The target was the prolyl 4-hydroxylase alpha subunit Fe(2+) 2OG dioxygenase domain-containing protein from Burkholderia ubonensis.

Target sequence: MRYVATGSHFRFYRYREGQYFKPHRDGSQQDGQNESRVTAFFYLNDADGGETVPMPYGPREQWAYRPISPRAGDALLFEHRVWHEGRSVNSGEKYVLRTDLFYTERINLVES

Starting minibinder sequence: ESEGRFEEPDVKLPLETQEELADVVEEVPEAFRRNHRTTDGRMRPPVVRVRLGDAIKREFREVLRELLRRRRRR

The predicted pose of the binder on its target:
Amino acid sequence: MRYVATGSHFRFYRYREGQYFKPHRDGSQQDGQNESRVTAFFYLNDADGGETVPMPYGPREQWAYRPISPRAGDALLFEHRVWHEGRSVNSGEKYVLRTDLFYTERINLVES
Amino acid sequence: ESEGRFEEPDVKLPLETQEELADVVEEVPEAFRRNHRTTDGRMRPPVVRVRLGDAIKREFREVLRELLRRRRRR
């Protein structure tokens, strides 16, 4: 798999006070021969709560990465296969833009 | 407490902002390649945090303001 392009369509997410997103993995997008493999989050504001918490080997807290607080101007990139959650927003709102990185399955076979 | 998110697909960013984000993202795939033990070994998740420059940060404030304004003008 080789990186081909960054998606030009962005998804806008809004989480209001008390809202969260349970542990999950992101879905892949298909674009012809290209398939997305990596999520790119762009945090648009500082949020109170609403941490992104990656969980490398499943939705188990003992395997969680340190919570990542939303801060305006930060980007977070991770492979789609990484379990993660969005923790509840404590107050105010959390705004995120998401796009995906696309990869091709073309493999140059090496002959010896 | 509720599970939720609001989605608005097909958000268009200014072209210069798209190009700057693409440059940031292009650097990250190299970092993922350097952490290549993913086939059968247990590894830390390939998670990369990037701090964008002040110019992009200002653009993000404007983008957010515009998105919220459009929703109010319905």

No experimental measurements were used, and all structures and binding effects are computational predictions.

The first variant carried R42H, at a binder loop arginine with no persistent target contact. The mutation was thought to leave the binder just as able to bind. His42 also found no steady partner, which probably explained the indifference. The starting design remained the template, the best design so far and the basis for the next variant.

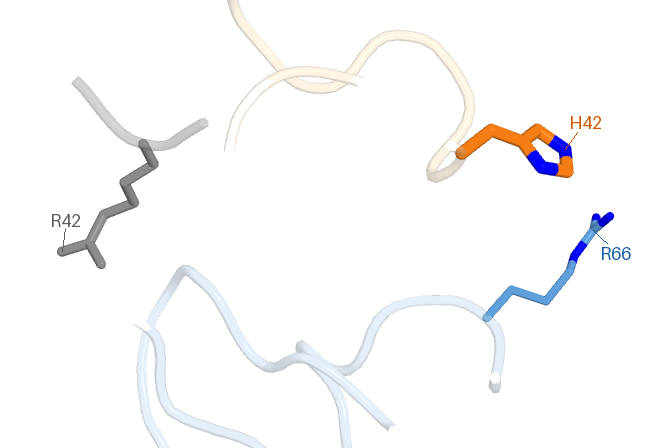
R42H near target Arg66, with the old binder superposed on the new pose, the old side chain in gray, the new one in orange and target residues in blue. Each close-up shows one of several predicted models, with close polar atoms joined by dashes; the text counts only contacts that most of the models share.

E26R reversed the charge of a residue in the binder's first helix that only grazed target Tyr3. It left the predicted hold on the target tighter. Arg26 still only grazed Tyr3, while binder Asp10 gained contact with target His9, so the local contacts offered little explanation. This variant became the template.

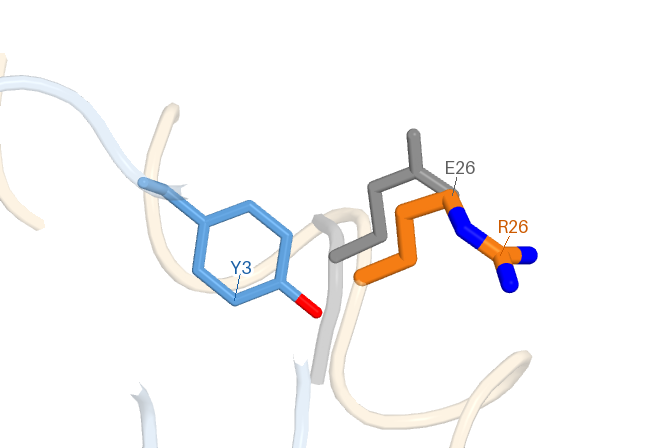
E26R beside target Tyr3.

F6L and L52V were introduced together. Phe6, in the binder's first strand, lay against target Phe12 and Arg14, and Leu52, in a loop, against target Phe42, Gly73, Asp74 and Ala75. The binder ended up with much worse predicted binding. Both positions kept their backbone hydrogen bonds, but Leu6 lost its packing and Val52 reached only Gly73. The smaller side chains probably covered too little surface, although their effects could not be separated.

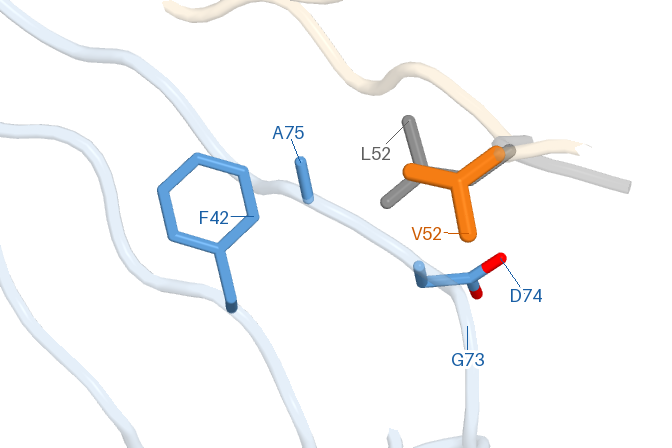
L52V with target Phe42, Gly73, Asp74 and Ala75.

L13F altered a binder loop leucine that rested on target Phe10 and Leu97. The variant was expected to bind far more weakly than the template. Phe13 touched the same residues, but binder Arg5 lost contact with target Tyr13 and its hydrogen bond to Tyr15, and binder Leu52 left target Phe42. The larger, rigid ring may have shifted the binder's seating.

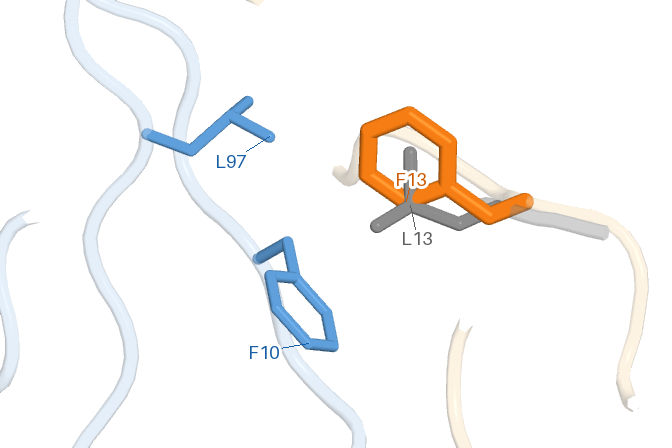
L13F with target Phe10 and Leu97.

F60I replaced a phenylalanine in the binder's second helix that contacted target Phe42, Leu44 and Gly73. Predicted binding was greatly reduced. Ile60 still reached Phe42 and Leu44, but the salt bridge from binder Arg51 to target Asp74 disappeared, as did packing by binder Pro45 and Leu52. Isoleucine branches close to the backbone and may have fitted this helical site poorly.

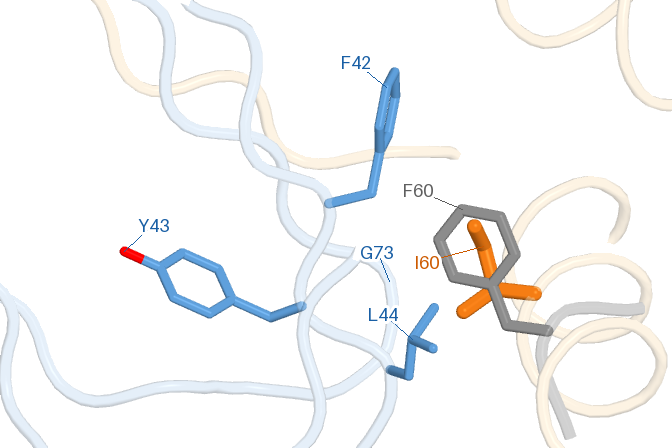
F60I with target Phe42, Tyr43, Leu44 and Gly73.

A22M and L64K changed one residue in each binder helix. Ala22 brushed target Thr6, and Leu64 sat against target Phe12, Leu44 and Tyr95. The variant was thought to be less able to bind. Met22 packed against Thr6, whereas Lys64 retained only Tyr95. A charge on this hydrophobic patch was the likelier cause, though neither mutation was tested alone.

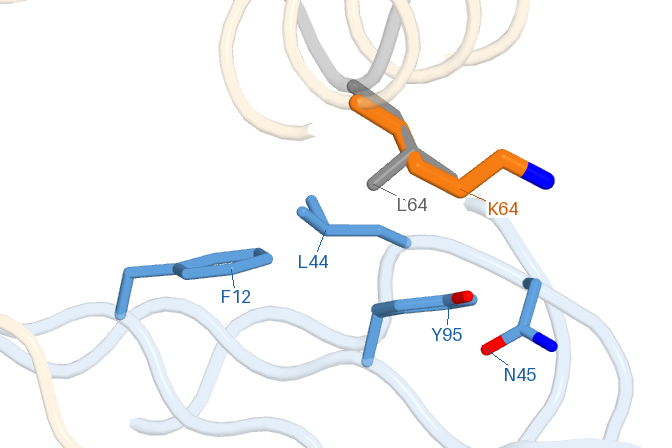
L64K with target Phe12, Leu44, Asn45 and Tyr95.

R49L was combined with F60L. Arg49, in the binder's second strand, touched target Ile68, and Phe60 touched target Phe42, Leu44 and Gly73. The pair tightened the modelled hold on the target. Leu49 lay against Asp74 and Leu76, and Leu60 against Leu44 alone, while binder Gln18, Ala22 and Arg26 gained packing on target Ser8, Thr6 and Tyr3, respectively. Leucine may have suited the largely nonpolar surface at position 49, and the helix at position 60 better than isoleucine had, but neither effect was isolated. Binder Leu52 again lost target Phe42, so that loss alone was unlikely to explain the earlier declines. Both mutations entered the template.

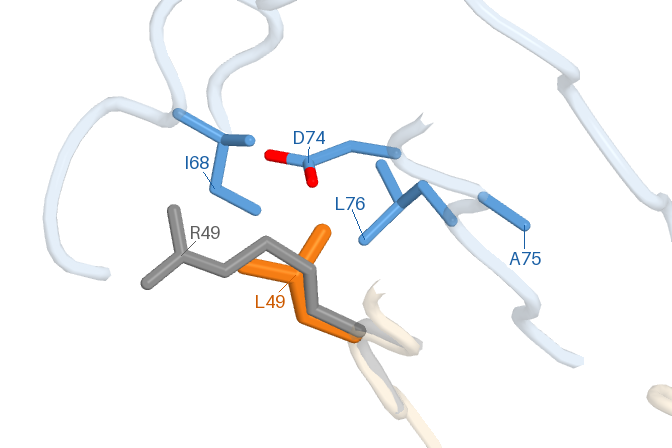
R49L with target Ile68, Asp74, Ala75 and Leu76.

L67F enlarged a residue in the binder's second helix that rested on target Phe12. The binder ended up with about the same predicted binding. Phe67 additionally reached target Tyr95, but binder Phe6 lost Phe12, and the contacts of the binder's N-terminal loop rearranged. Gains and losses may have cancelled, and the template was kept.

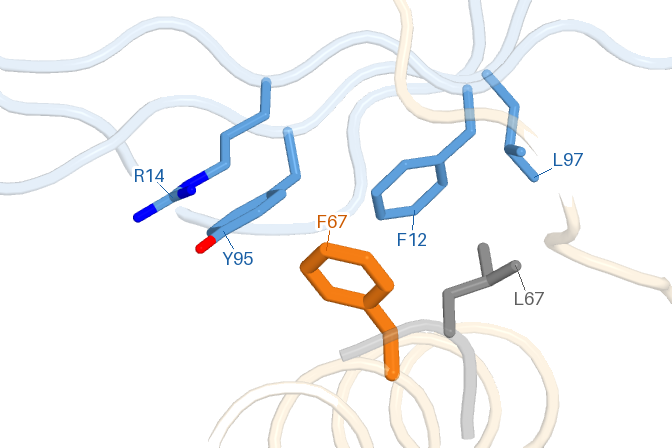
L67F with target Phe12, Arg14, Tyr95 and Leu97.

V28A shortened a side chain in the binder's first helix that contacted target Leu77. The variant was expected to bind just as tightly as the template. Ala28 still touched Leu77, suggesting that the extra bulk of valine contributed little. The mutation was not retained.

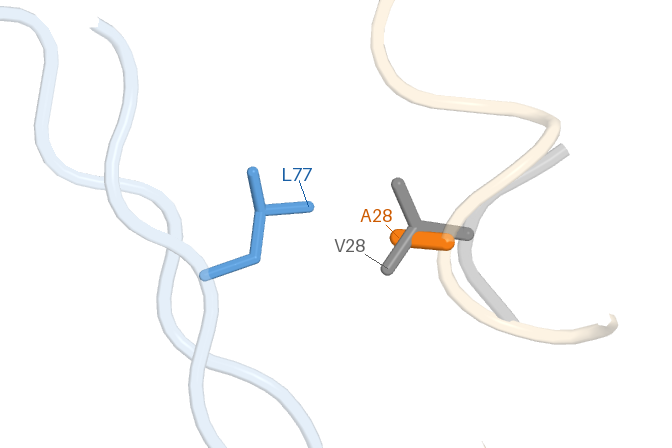
V28A beside target Leu77.

G4M was paired with V48E. Gly4, in the binder's N-terminal loop, skimmed target Gln19 and Tyr20, while Val48, in the second strand, formed a backbone hydrogen bond with target Leu77. Binding was tentatively predicted to be unchanged. Met4 packed against target Phe21, and Glu48 preserved the hydrogen bond, as might be expected of an interaction made by the main chain. Neither mutation was carried forward.

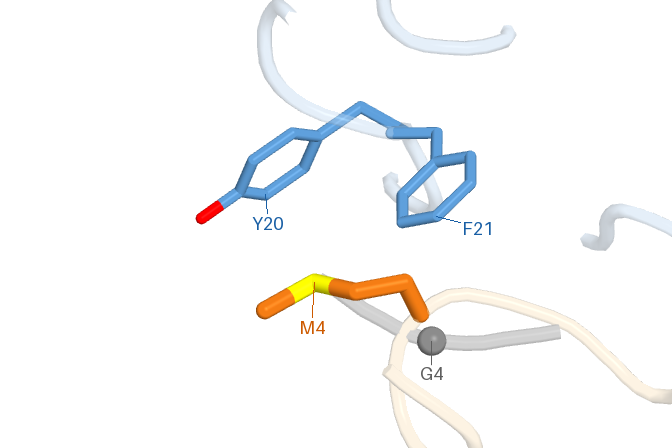
G4M with target Tyr20 and Phe21.

E7N and P29Y came next. Glu7, in the binder's first strand, formed a salt bridge with target Arg11 and lay on Tyr13, while Pro29, in the first helix, contacted target Tyr3, Leu101 and Tyr103. The variant was thought to be less able to bind. Asn7 lost both interactions and only grazed target Arg14, and nearby binder Arg5 lost target Tyr15 and Phe21. Tyr29 instead met target Val38 and Leu77 and hydrogen-bonded to Glu79. Either the missing charge pair or the relocation of the bulky residue 29 could have been responsible.

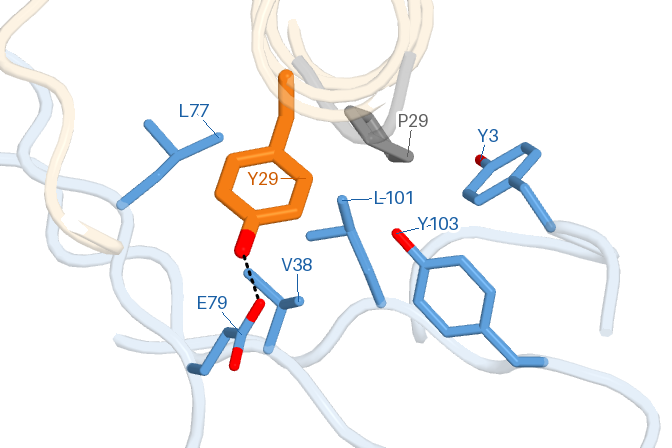
P29Y with target Tyr3, Val38, Leu77, Glu79, Leu101 and Tyr103.

G4N and P45I altered two binder loops, where Gly4 skimmed target Gln19 and Tyr20 and Pro45 rested on target Pro56 and Tyr65. They left the predicted hold as it was. Asn4 made a hydrogen bond involving backbone with Gln19, and Ile45 kept the partners of proline, suggesting that both sites tolerated substitution. The template was unchanged.

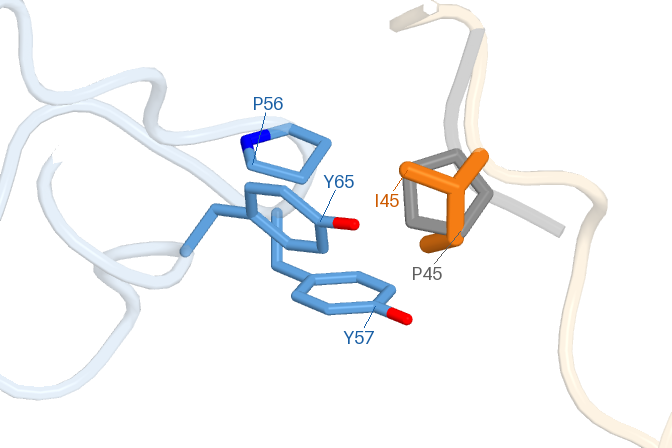
P45I with target Pro56, Tyr57 and Tyr65.

L21N and V63I were made together. Leu21, in the binder's first helix, packed against target Phe10 and Phe42, whereas Val63, in the second, scarcely reached target Leu97. The binder ended up with far worse computed binding. Asn21 kept only Phe10, Ile63 remained marginal, and binder Arg5 lost target Tyr13 and Tyr15. A polar amide against two aromatic rings was the more plausible cause, although V63I could not be excluded.

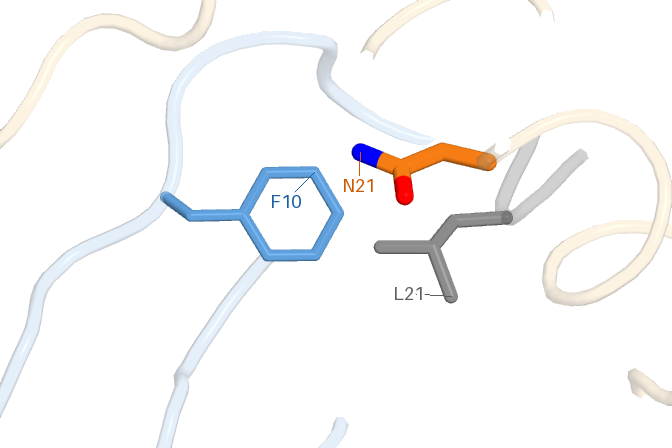
L21N beside target Phe10, with the old binder superposed on the new pose.

P29I was combined with R61Q. Pro29 contacted target Tyr3, Leu101 and Tyr103, and Arg61, in the binder's second helix, had no lasting partner. The variant was expected to bind more tightly than the template. Ile29 stayed on Tyr3 and Leu101, and Gln61 lightly touched target Leu44 and Ala72. Binder Val25 moved from target Phe42 and Leu77 to Leu101, and binder Gly41 gained a backbone hydrogen bond with target Met1. Replacing proline may have regularized the helix while preserving the hydrophobic contact that tyrosine had abandoned, but R61Q may also have contributed. This variant became the template.

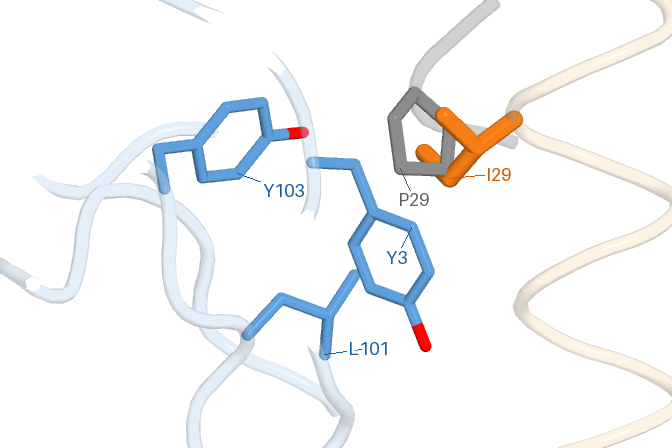
P29I with target Tyr3, Leu101 and Tyr103.

V11T and L67N made two binder side chains polar. Val11, in the first strand, packed on target Phe10 and shared a backbone hydrogen bond with it, and Leu67 rested on target Phe12. Binding was tentatively predicted to be reduced. Thr11 exchanged Phe10 for Phe12, binder Asp10 also lost its backbone bond to Phe10, and Asn67 hardly reached Phe12. Disrupted strand pairing and poorer coverage of the aromatic surface could both have mattered.

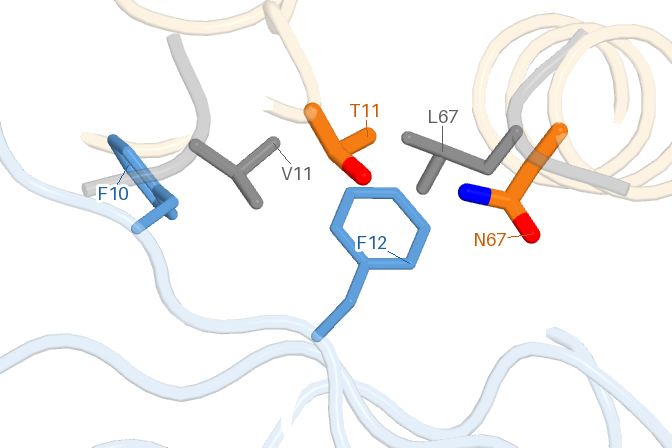
V11T and L67N with target Phe10 and Phe12.

R44D reversed the charge of a binder loop residue that had no consistent target contact. The variant was thought to be just as able to bind. Asp44 likewise had no partner, so its charge probably mattered little. The mutation was not retained.

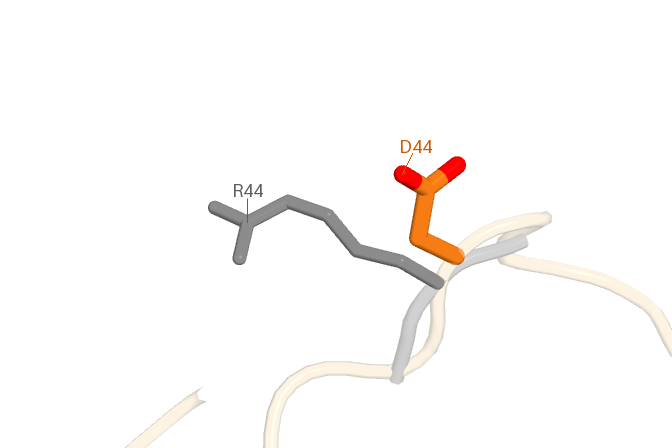
R44D, with no target residue close enough to be drawn.

R26Y was paired with K57S. Binder Arg26 by now packed against target Tyr3, and Lys57, in the second helix, lay along target Ala72 and Gly73. The pair loosened the predicted hold. Tyr26 maintained contact with Tyr3, but Ser57 only brushed Gly73. Loss of the long aliphatic portion of lysine may have been responsible, although removal of Arg26 could also have counted.

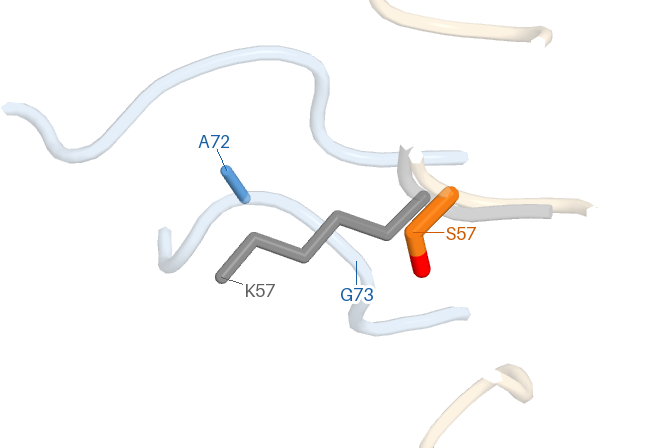
K57S with target Ala72 and Gly73.

The best design overall carried E26R, P29I, R49L, F60L and R61Q. It was predicted to bind far better than the starting design, with a confidently modelled interface.

Final sequence: ESEGRFEEPDVKLPLETQEELADVVREVIEAFRRNHRTTDGRMRPPVVLVRLGDAIKRELQEVLRELLRRRRRR

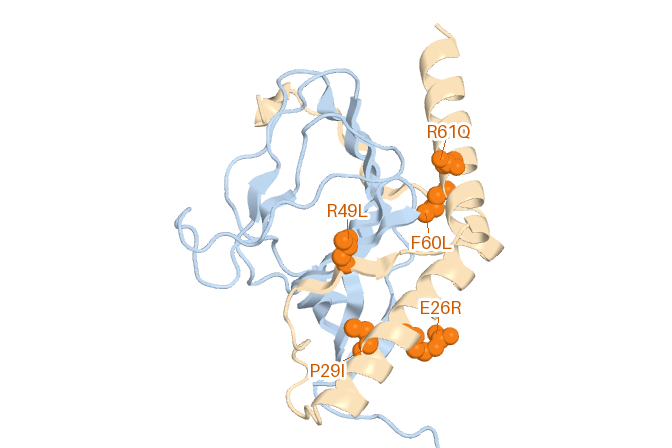
The final complex, with the target in pale blue, the binder in pale orange and side chains that differ from the start as orange spheres.

Taken together, the predictions favored a binder that paired with two target strands, using binder residues 6 to 11 along target Phe10 to Arg14, and binder residues 46 to 52 along target Gly73 to Glu79. Hydrophobic side chains covered the adjoining surface: binder Val11, Leu13 and Leu21 at target Phe10, binder Leu52 at target Phe42, binder Phe6, Leu64 and a leucine or phenylalanine at 67 at target Phe12, and binder Ile29 at target Tyr3 and Leu101. The favored design also had leucines at 49 and 60, Glu7 and Arg51 opposite target Arg11 and Asp74, and long side chains at 26 and 57. Binder positions 4, 28, 42, 44, 45 and 48 tolerated the substitutions tried.

The predictions argued most directly against phenylalanine at binder position 13 and isoleucine at 60. With less certainty, because the mutations came in pairs, they disfavored polar or charged residues at 11, 21, 64 and 67, smaller side chains at 6, 52 and 57, tyrosine at 29 and loss of the negative charge at 7.